Antibody Fv replacements against a PRORP pentacotripeptide-repeat region

A glutamate, set in a helix beside a valine and one turn from a leucine, marked the site on this target, the pentacotripeptide-repeat region of a PRORP domain-containing protein from Mesangiospermae. The binder was an antibody Fv. All structures and effects on binding were computed, not measured, with each verdict reflecting how a predicted interface was rated.

Target sequence: MNRRGIPGEPDSYILLIKSYLSKGEPADAKTALDSMIEGGHIPESSLFRSVIESLFEDGRVQTASRVMKSMVEKGVMENMDLVAKILEALFMRGHVEEALGRIDLLMQSGCALQFDSLLSVLAEKGKTIAALKLLDFALREIAV

Starting design: VH: QVQLVQSGAEVKKPGSSVKVSCKASGYTSRWDSIHWVRQAPGQGLEWIGYIIPYYGFTEYNQKFKDKATITADESTNTAYMELSSLRSEDTAVYYCARGNDGLAYWGQGTLVTVSS VL: DIQMTQSPSTLSASVGDRVTITCSASSSIEDVHWYQQKPGKAPKLLIYTTDKLYSGVPARFSGSGSGTEFTLTISSLQPDDFATYYCHQSSSLPSTFGQGTKVEVK

Modelled complex:
Amino acid sequence: MNRRGIPGEPDSYILLIKSYLSKGEPADAKTALDSMIEGGHIPESSLFRSVIESLFEDGRVQTASRVMKSMVEKGVMENMDLVAKILEALFMRGHVEEALGRIDLLMQSGCALQFDSLLSVLAEKGKTIAALKLLDFALREIAV
Amino acid sequence: QVQLVQSGAEVKKPGSSVKVSCKASGYTSRWDSIHWVRQAPGQGLEWIGYIIPYYGFTEYNQKFKDKATITADESTNTAYMELSSLRSEDTAVYYCARGNDGLAYWGQGTLVTVSS
Amino acid sequence: DIQMTQSPSTLSASVGDRVTITCSASSSIEDVHWYQQKPGKAPKLLIYTTDKLYSGVPARFSGSGSGTEFTLTISSLQPDDFATYYCHQSSSLPSTFGQGTKVEVK
Repeated sequence: MNRRGIPGEPDSYILLIKSYLSKGEPADAKTALDSMIEGGHIPESSLFRSVIESLFEDGRVQTASRVMKSMVEKGVMENMDLVAKILEALFMRGHVEEALGRIDLLMQSGCALQFDSLLSVLAEKGKTIAALKLLDFALREIAV
Repeated sequence: QVQLVQSGAEVKKPGSSVKVSCKASGYTSRWDSIHWVRQAPGQGLEWIGYIIPYYGFTEYNQKFKDKATITADESTNTAYMELSSLRSEDTAVYYCARGNDGLAYWGQGTLVTVSS
Repeated sequence: DIQMTQSPSTLSASVGDRVTITCSASSSIEDVHWYQQKPGKAPKLLIYTTDKLYSGVPARFSGSGSGTEFTLTISSLQPDDFATYYCHQSSSLPSTFGQGTKVEVK
């Protein structure tokens, strides 16, 4: 049952989300996506991708990161190219704690991560402290 | 239940230093951060920085980078903040707080009074 | 640094009133958090990530907004709600708070 006591169909949520995205309203699309998940429906990877991309392009990197977290928690393991872009953007904005926690979640969920690629990007962009934190995390958690 | 218990009030002379402690109890995880926030008398809240005790990772508000040093002892689940070269303007209540999306848990506060 | 400006600075209200507090950011941010603080006590989290009600917080509290404008609403003010309220952003470092809004008895 949805919040109004009327069962929501997955197709109704999908249409609503796509409508918000077409209007350039990613925050409302995210709210509808959250409602779909709370209603017991698991969005497909393409729908997650559309919402995440729209949020990311709107400059809402942390919001995109939260949707990505929901995606992984629901067992949807696709969109790794987009995941890598979000992780990079989190590091660039100084959200090192959030980025590393997302990496930890992805590793625990069995997702393949390109650590050498992430380290290379951080080093190339002069994010030395973030790169050192990522390396320290990797040495403590992956080498075991 | 998560609790943050801080060390007691301090009265300090200008030029000295003080170290405030914040002991966490209850469930903690490797990504839990401990934040420090100050509130001067009659004033609002000001973020100082945080530490992730498990990894020792810190971030500081640049305003406080030469004033505050944040450390932790993961074995005792305790974070510390040392304030150096104290001035009367440093008189404030100093809070530790924990949370990733909003600061959900707060210590009781530590009053640091700097007077000659 | 992102400045957070609350409006009004002081608000006089009666029990039962609908209270709205606004928080304006100097540039676009993703989310705000809202806290309640009573004299001599630590702040208490009410709303996180703009519109999520923290556990144990009464349903009369709600949050909304996006971009640079965010609001905290108390649908029917109760005696326990006379306090100072702060908005808080953590989208950009350093994390910053609004200057506070004191809600006092009319």

Numbering is sequential along each chain, not by an antibody scheme. Binder residues are marked VH or VL, and all others belong to the target. Each candidate was compared with its parent, the best design up to that point.

VH F57S, in CDR-H2, underperformed the starting design in silico. VH Phe57 had rested against target Leu100, Lys133 and Asp136, whereas serine offered only a hydrogen bond to Lys133. That bond probably could not compensate for the surface the ring had covered.

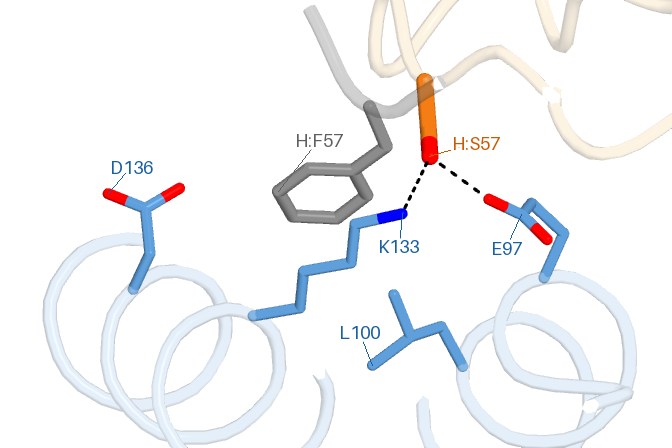
VH F57S near target Glu97, Leu100, Lys133 and Asp136, with the old side chain gray, the new one orange and target residues blue. These views use one predicted model apiece and draw its polar contacts as dashes; the text counts only contacts that most of the models share.

With VH Y50F and VL E30I/T49S/S91D, the modelled interface deteriorated sharply. The Fv sat differently: VL Ile30 lay against Lys125 and Lys127, having left the glutamate's polar contacts around Arg60 to Thr63, and VL Asp91 paired with Lys127. VH Phe50 met Ile129 and Lys133, while VL Ser49 contacted Gly94 in place of Arg66. No single replacement could be blamed.

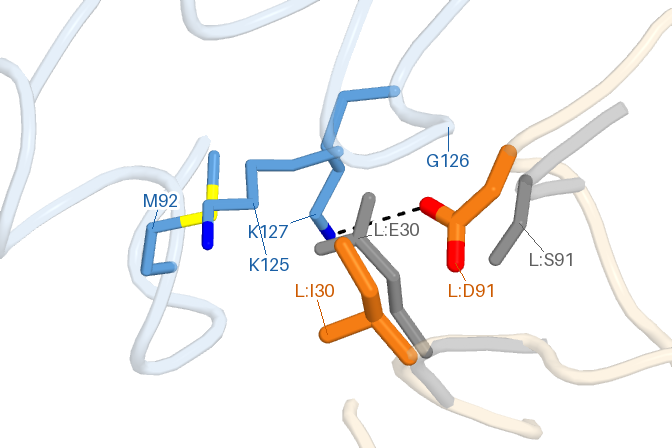
VL E30I/S91D with target Met92, Lys125, Gly126 and Lys127, the old binder overlaid on the new pose.

VL S92T, in CDR-L3, was predicted to be neutral and was not kept. Serine and threonine both only grazed His95, so the extra methyl group apparently had little to act on.

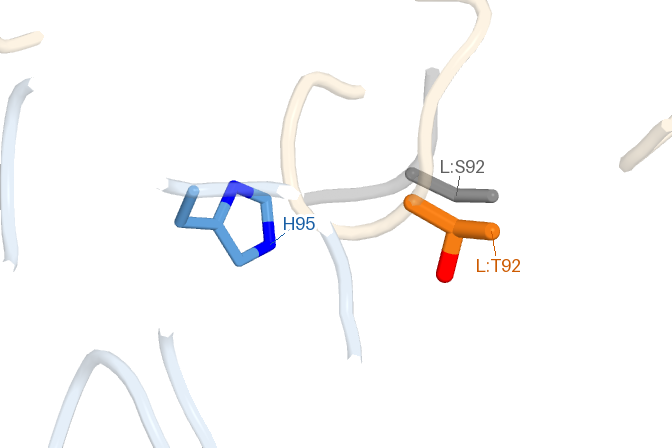
VL S92T beside target His95.

The CDR-H2 replacement VH Y55R was expected to hurt. Tyrosine had lain against Phe137 and Arg140 and hydrogen-bonded to Glu141. Arginine formed a salt bridge with Glu141, but gave up Phe137 and brought positive charge near Arg140. Neighbouring VH Tyr54 lost its backbone bond to Arg140, and VH Phe57 left Asp136. These costs seemingly outweighed the new ion pair.

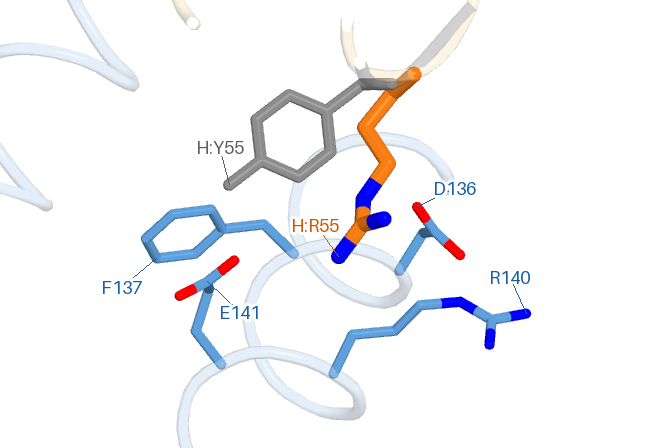
VH Y55R with target Asp136, Phe137, Arg140 and Glu141.

VH S33L, in CDR-H1, was predicted to be strongly deleterious. Serine had hydrogen-bonded to Glu97, and with leucine the Fv could not be placed reliably. Crowding by the larger side chain was a plausible cause.

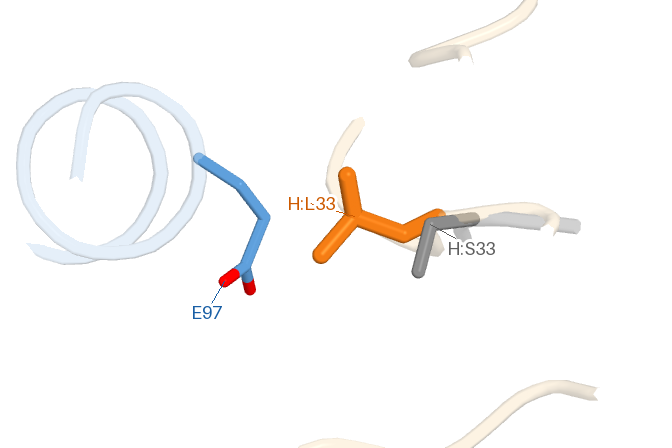
VH S33L and target Glu97.

The candidate carrying VL E30S, in CDR-L1, underperformed by a wide margin in silico. VL Glu30 had hydrogen-bonded to the backbone of Val61, Gln62 and Thr63 and to the Thr63 side chain, and had paired with Arg93. A carboxylate suits the exposed amides at the start of a helix. Serine, which yielded no dependable binding geometry, presumably lacked the reach and charge for that role.

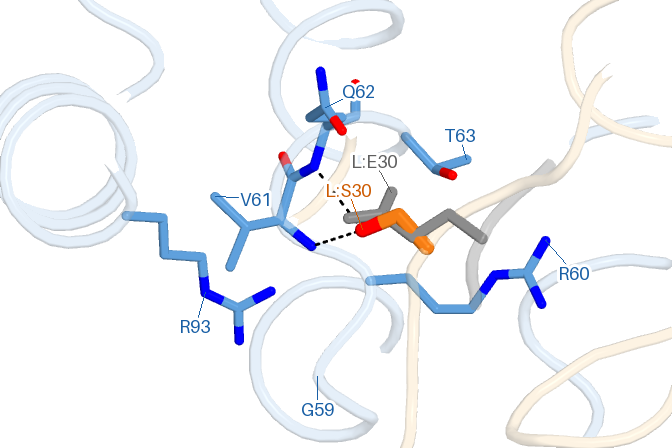
VL E30S with target Gly59 through Thr63 and Arg93.

VH S33T left the modelled interface about as good as before, and the parent stayed. Threonine made no persistent target contact, which suggested that the serine's hydrogen bond to Glu97 was dispensable and that leucine's difficulty had been bulk.

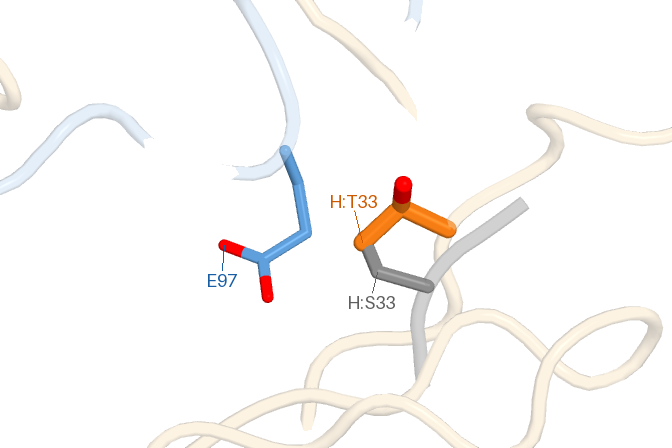
VH S33T and target Glu97.

Combining VH Y50F/I52T/Y54G with VL D31N was expected to hurt badly. In the parent, VH Ile52 leaned on Glu97, VH Tyr50 brushed it, the VH Tyr54 backbone bonded to Arg140, and VL Asp31 paired with Arg66. The new complex was too uncertain to show which change mattered.

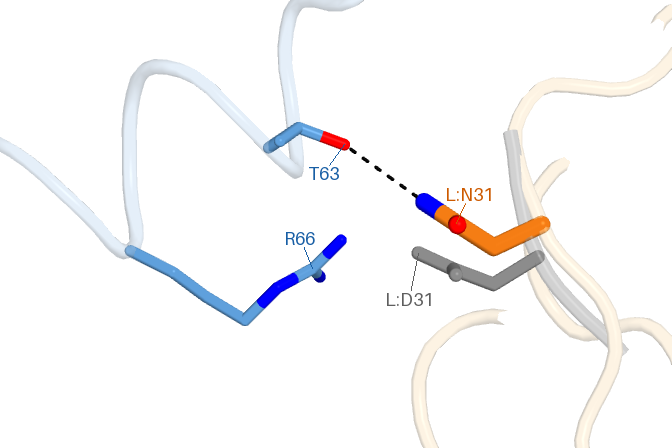
VL D31N near target Thr63 and Arg66.

VH T58P, in CDR-H2, was predicted to be deleterious. A backbone hydrogen bond to Lys133 gave way to a glancing contact, VH Tyr55 lost its bond to Glu141, and VH Phe57 came off Leu100. Proline's constrained backbone may have distorted the loop.

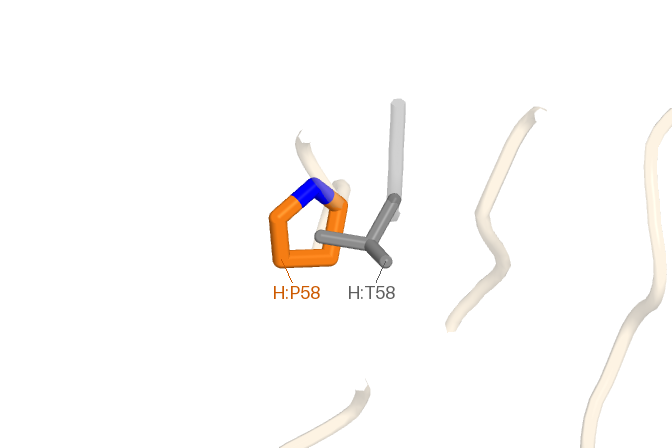
Close-up of VH T58P.

In the same loop, VH Y54R performed on a par with the parent in silico and was not adopted. The backbone bond to Arg140 survived, as it required no particular side chain. An added salt bridge to Glu141 brought no evident benefit.

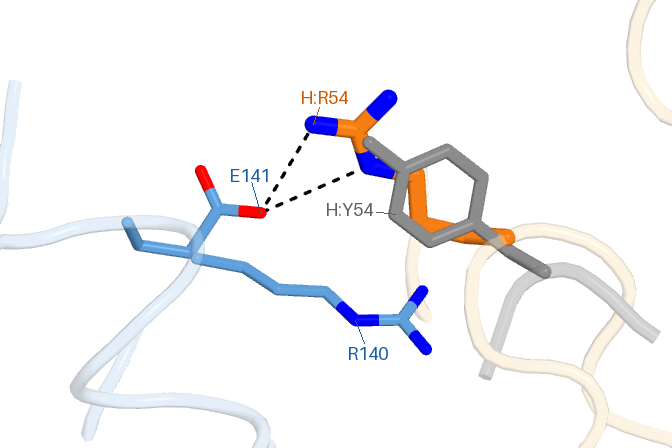
VH Y54R with target Arg140 and Glu141.

After VL S91R, in CDR-L3, the modelled interface deteriorated greatly. Arginine kept the backbone bond to His95 and reached Gln62, but its charge sat close to Arg66. The salt bridge from VL Glu30 to Arg93 disappeared, as did the bond from VH Thr58 to Lys133. A long cation probably fitted poorly into this already basic patch.

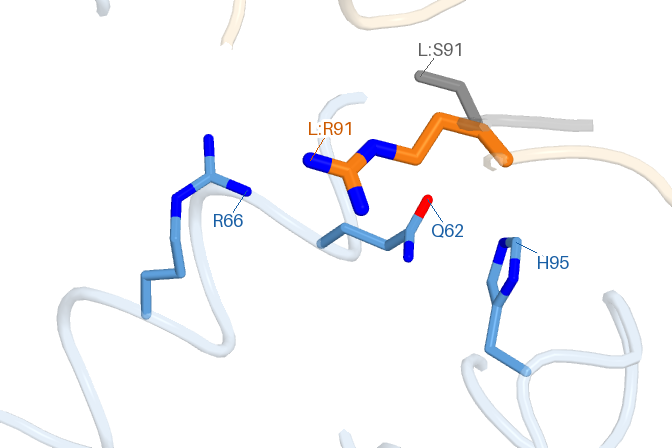
VL S91R among target Gln62, Arg66 and His95.

VH Y50N/I52H/F57Q/T58Q underperformed in silico, leaving the starting design as parent. VH Asn50 gained a hydrogen bond to Glu97, and VH His52 preserved the packing there. However, VH Gln57 touched only Lys133, and that lysine lost both its bond to the backbone at VH 58 and its salt bridge with VH Glu59. Removal of the aromatic ring may have contributed, as with VH F57S, but it was not isolated here.

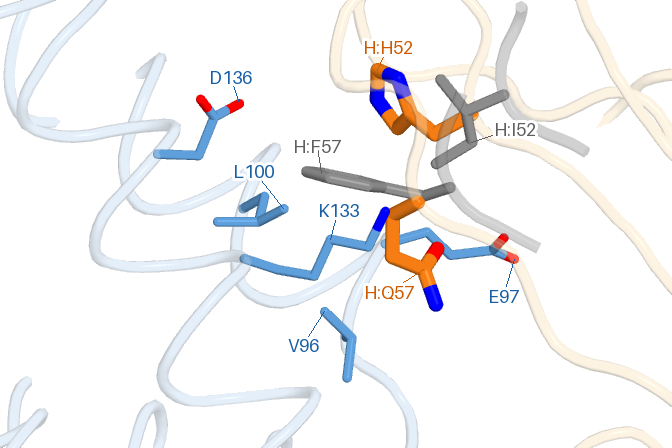
VH I52H/F57Q with target Val96, Glu97, Leu100, Lys133 and Asp136.

VH R30Q, in CDR-H1, was predicted to be beneficial, and this candidate became the parent. Glutamine surrendered the arginine's salt bridges to Asp104 and Glu141 and merely skimmed the latter, so the local contacts did not explain the gain. Elsewhere, VH Ser33 settled against Glu97, VH Ile52 met Val96, and VH Tyr50 bonded to the Gly94 backbone, while VH Tyr55 released Glu141 and VH Phe57 left Leu100 and Asp136. The benefit may have come from this reseating toward Gly94, Val96 and Glu97.

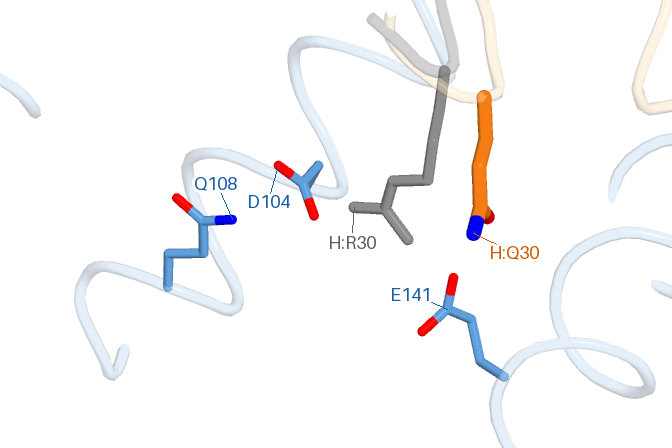
VH R30Q near target Asp104, Gln108 and Glu141.

VH Q30R/S33A/F57Y/N100K outperformed that parent in silico and was carried forward. In CDR-H3, VH Lys100 formed a salt bridge with Glu97, which asparagine had scarcely reached. VH Ala33 lost the hydroxyl bond but retained its packing and backbone bond to Glu97. VH Tyr57 stayed on Val96 and exchanged Lys133 for Ala130, and the restored VH Arg30 paired with Glu141. Giving Glu97 a countercharge was a plausible advantage, though the credit belonged to the whole set.

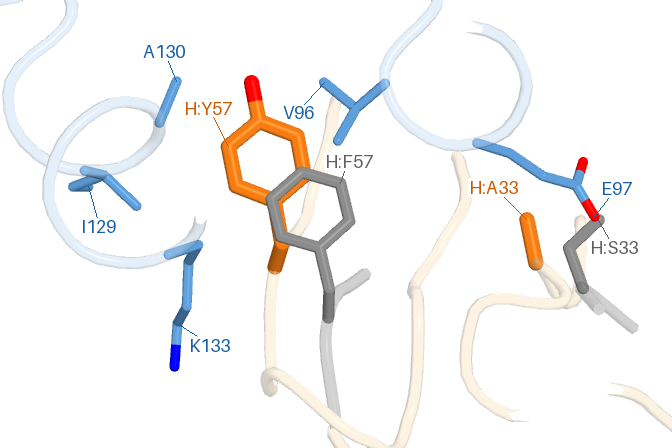
VH S33A/F57Y with target Val96, Glu97, Ile129, Ala130 and Lys133.

VH Y55R/E59D together with VL D31N/S91T was predicted to be highly deleterious and was discarded. VH Tyr55 had by then been lying on Leu100, Lys133 and Phe137, whereas arginine turned to Asp104 and Glu141. The Fv shifted, with VH Trp31 sliding from Leu100 and Phe137 to Leu105 and Gln108. VL Asn31 lacked the salt bridge to Arg66, VH Asp59 lay against acidic Glu97, and VL Thr91 added contacts with Gln62 and Arg93. New ion pairs apparently did not offset the disruption, although the individual effects could not be separated.

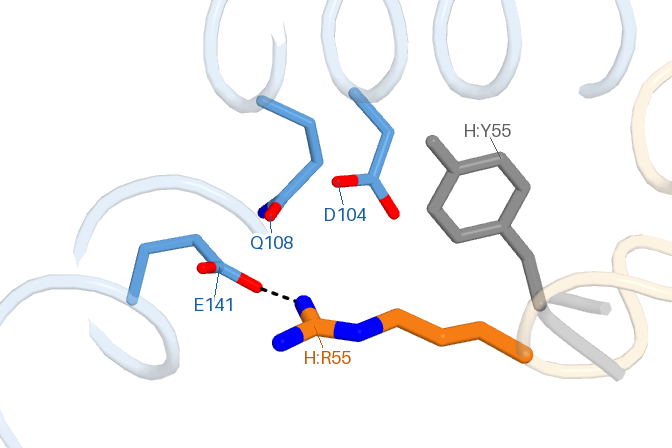
VH Y55R with target Asp104, Gln108 and Glu141, the old binder overlaid on the new pose.

With VH Y55F, the modelled interface improved, and the replacement was kept. Phenylalanine stayed on Leu100 and Lys133, left Phe137, and gained Val96, Leu122, Ala130 and Leu134. With no hydroxyl to bury, the ring could probably sink further into this nonpolar patch between helices. Hydrogen bonds also appeared from VH Trp31 to Asp104 and from VH Tyr57 to Lys125.

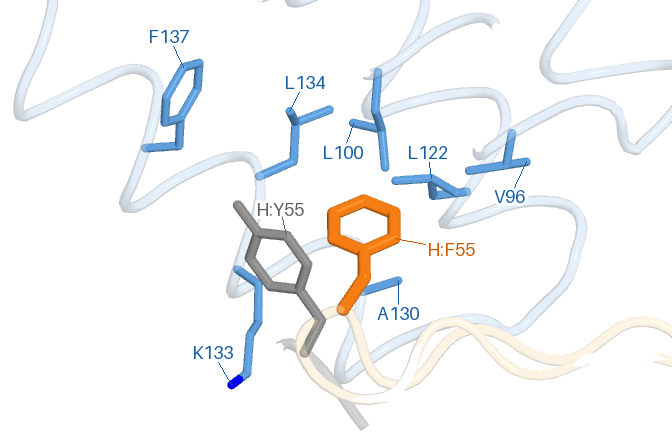
VH Y55F among target Val96, Leu100, Leu122, Ala130, Lys133, Leu134 and Phe137.

That candidate was the best overall. It far outperformed the starting design in silico, and its interface was predicted with confidence. The net replacements were VH S33A/Y55F/F57Y/N100K, with VL unchanged.

Final design: VH: QVQLVQSGAEVKKPGSSVKVSCKASGYTSRWDAIHWVRQAPGQGLEWIGYIIPYFGYTEYNQKFKDKATITADESTNTAYMELSSLRSEDTAVYYCARGKDGLAYWGQGTLVTVSS VL: DIQMTQSPSTLSASVGDRVTITCSASSSIEDVHWYQQKPGKAPKLLIYTTDKLYSGVPARFSGSGSGTEFTLTISSLQPDDFATYYCHQSSSLPSTFGQGTKVEVK

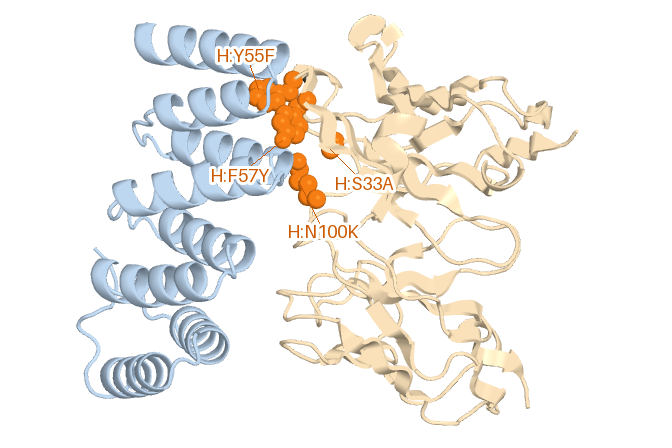
The whole final complex, with the target pale blue, the binder pale orange and side chains that differ from the start as orange spheres.

The predictions favored aromatic coverage of the target's nonpolar surface: phenylalanine at VH 55 among Val96, Leu100, Leu122 and Leu134, with another ring at VH 57. VH Trp31, which was never varied, covered Leu100 and Phe137. Around Glu97, the favored design combined a small side chain at VH 33 with lysine at VH 100, though the lysine was never tested alone. On VL, the clearest preference was glutamate at position 30 against the backbone of Val61 to Thr63, accompanied by VL Asp31 facing Arg66 and a small VL Ser91 beside His95.

The predictions disfavored leucine's bulk at VH 33, arginine at VH 55 or VL 91, loss of the ring at VH 57, proline at VH 58 and loss of the carboxylate at VL 30. VH 54 and VL 92 tolerated the single replacements tried, and an extra salt bridge to Glu141 was not by itself expected to help.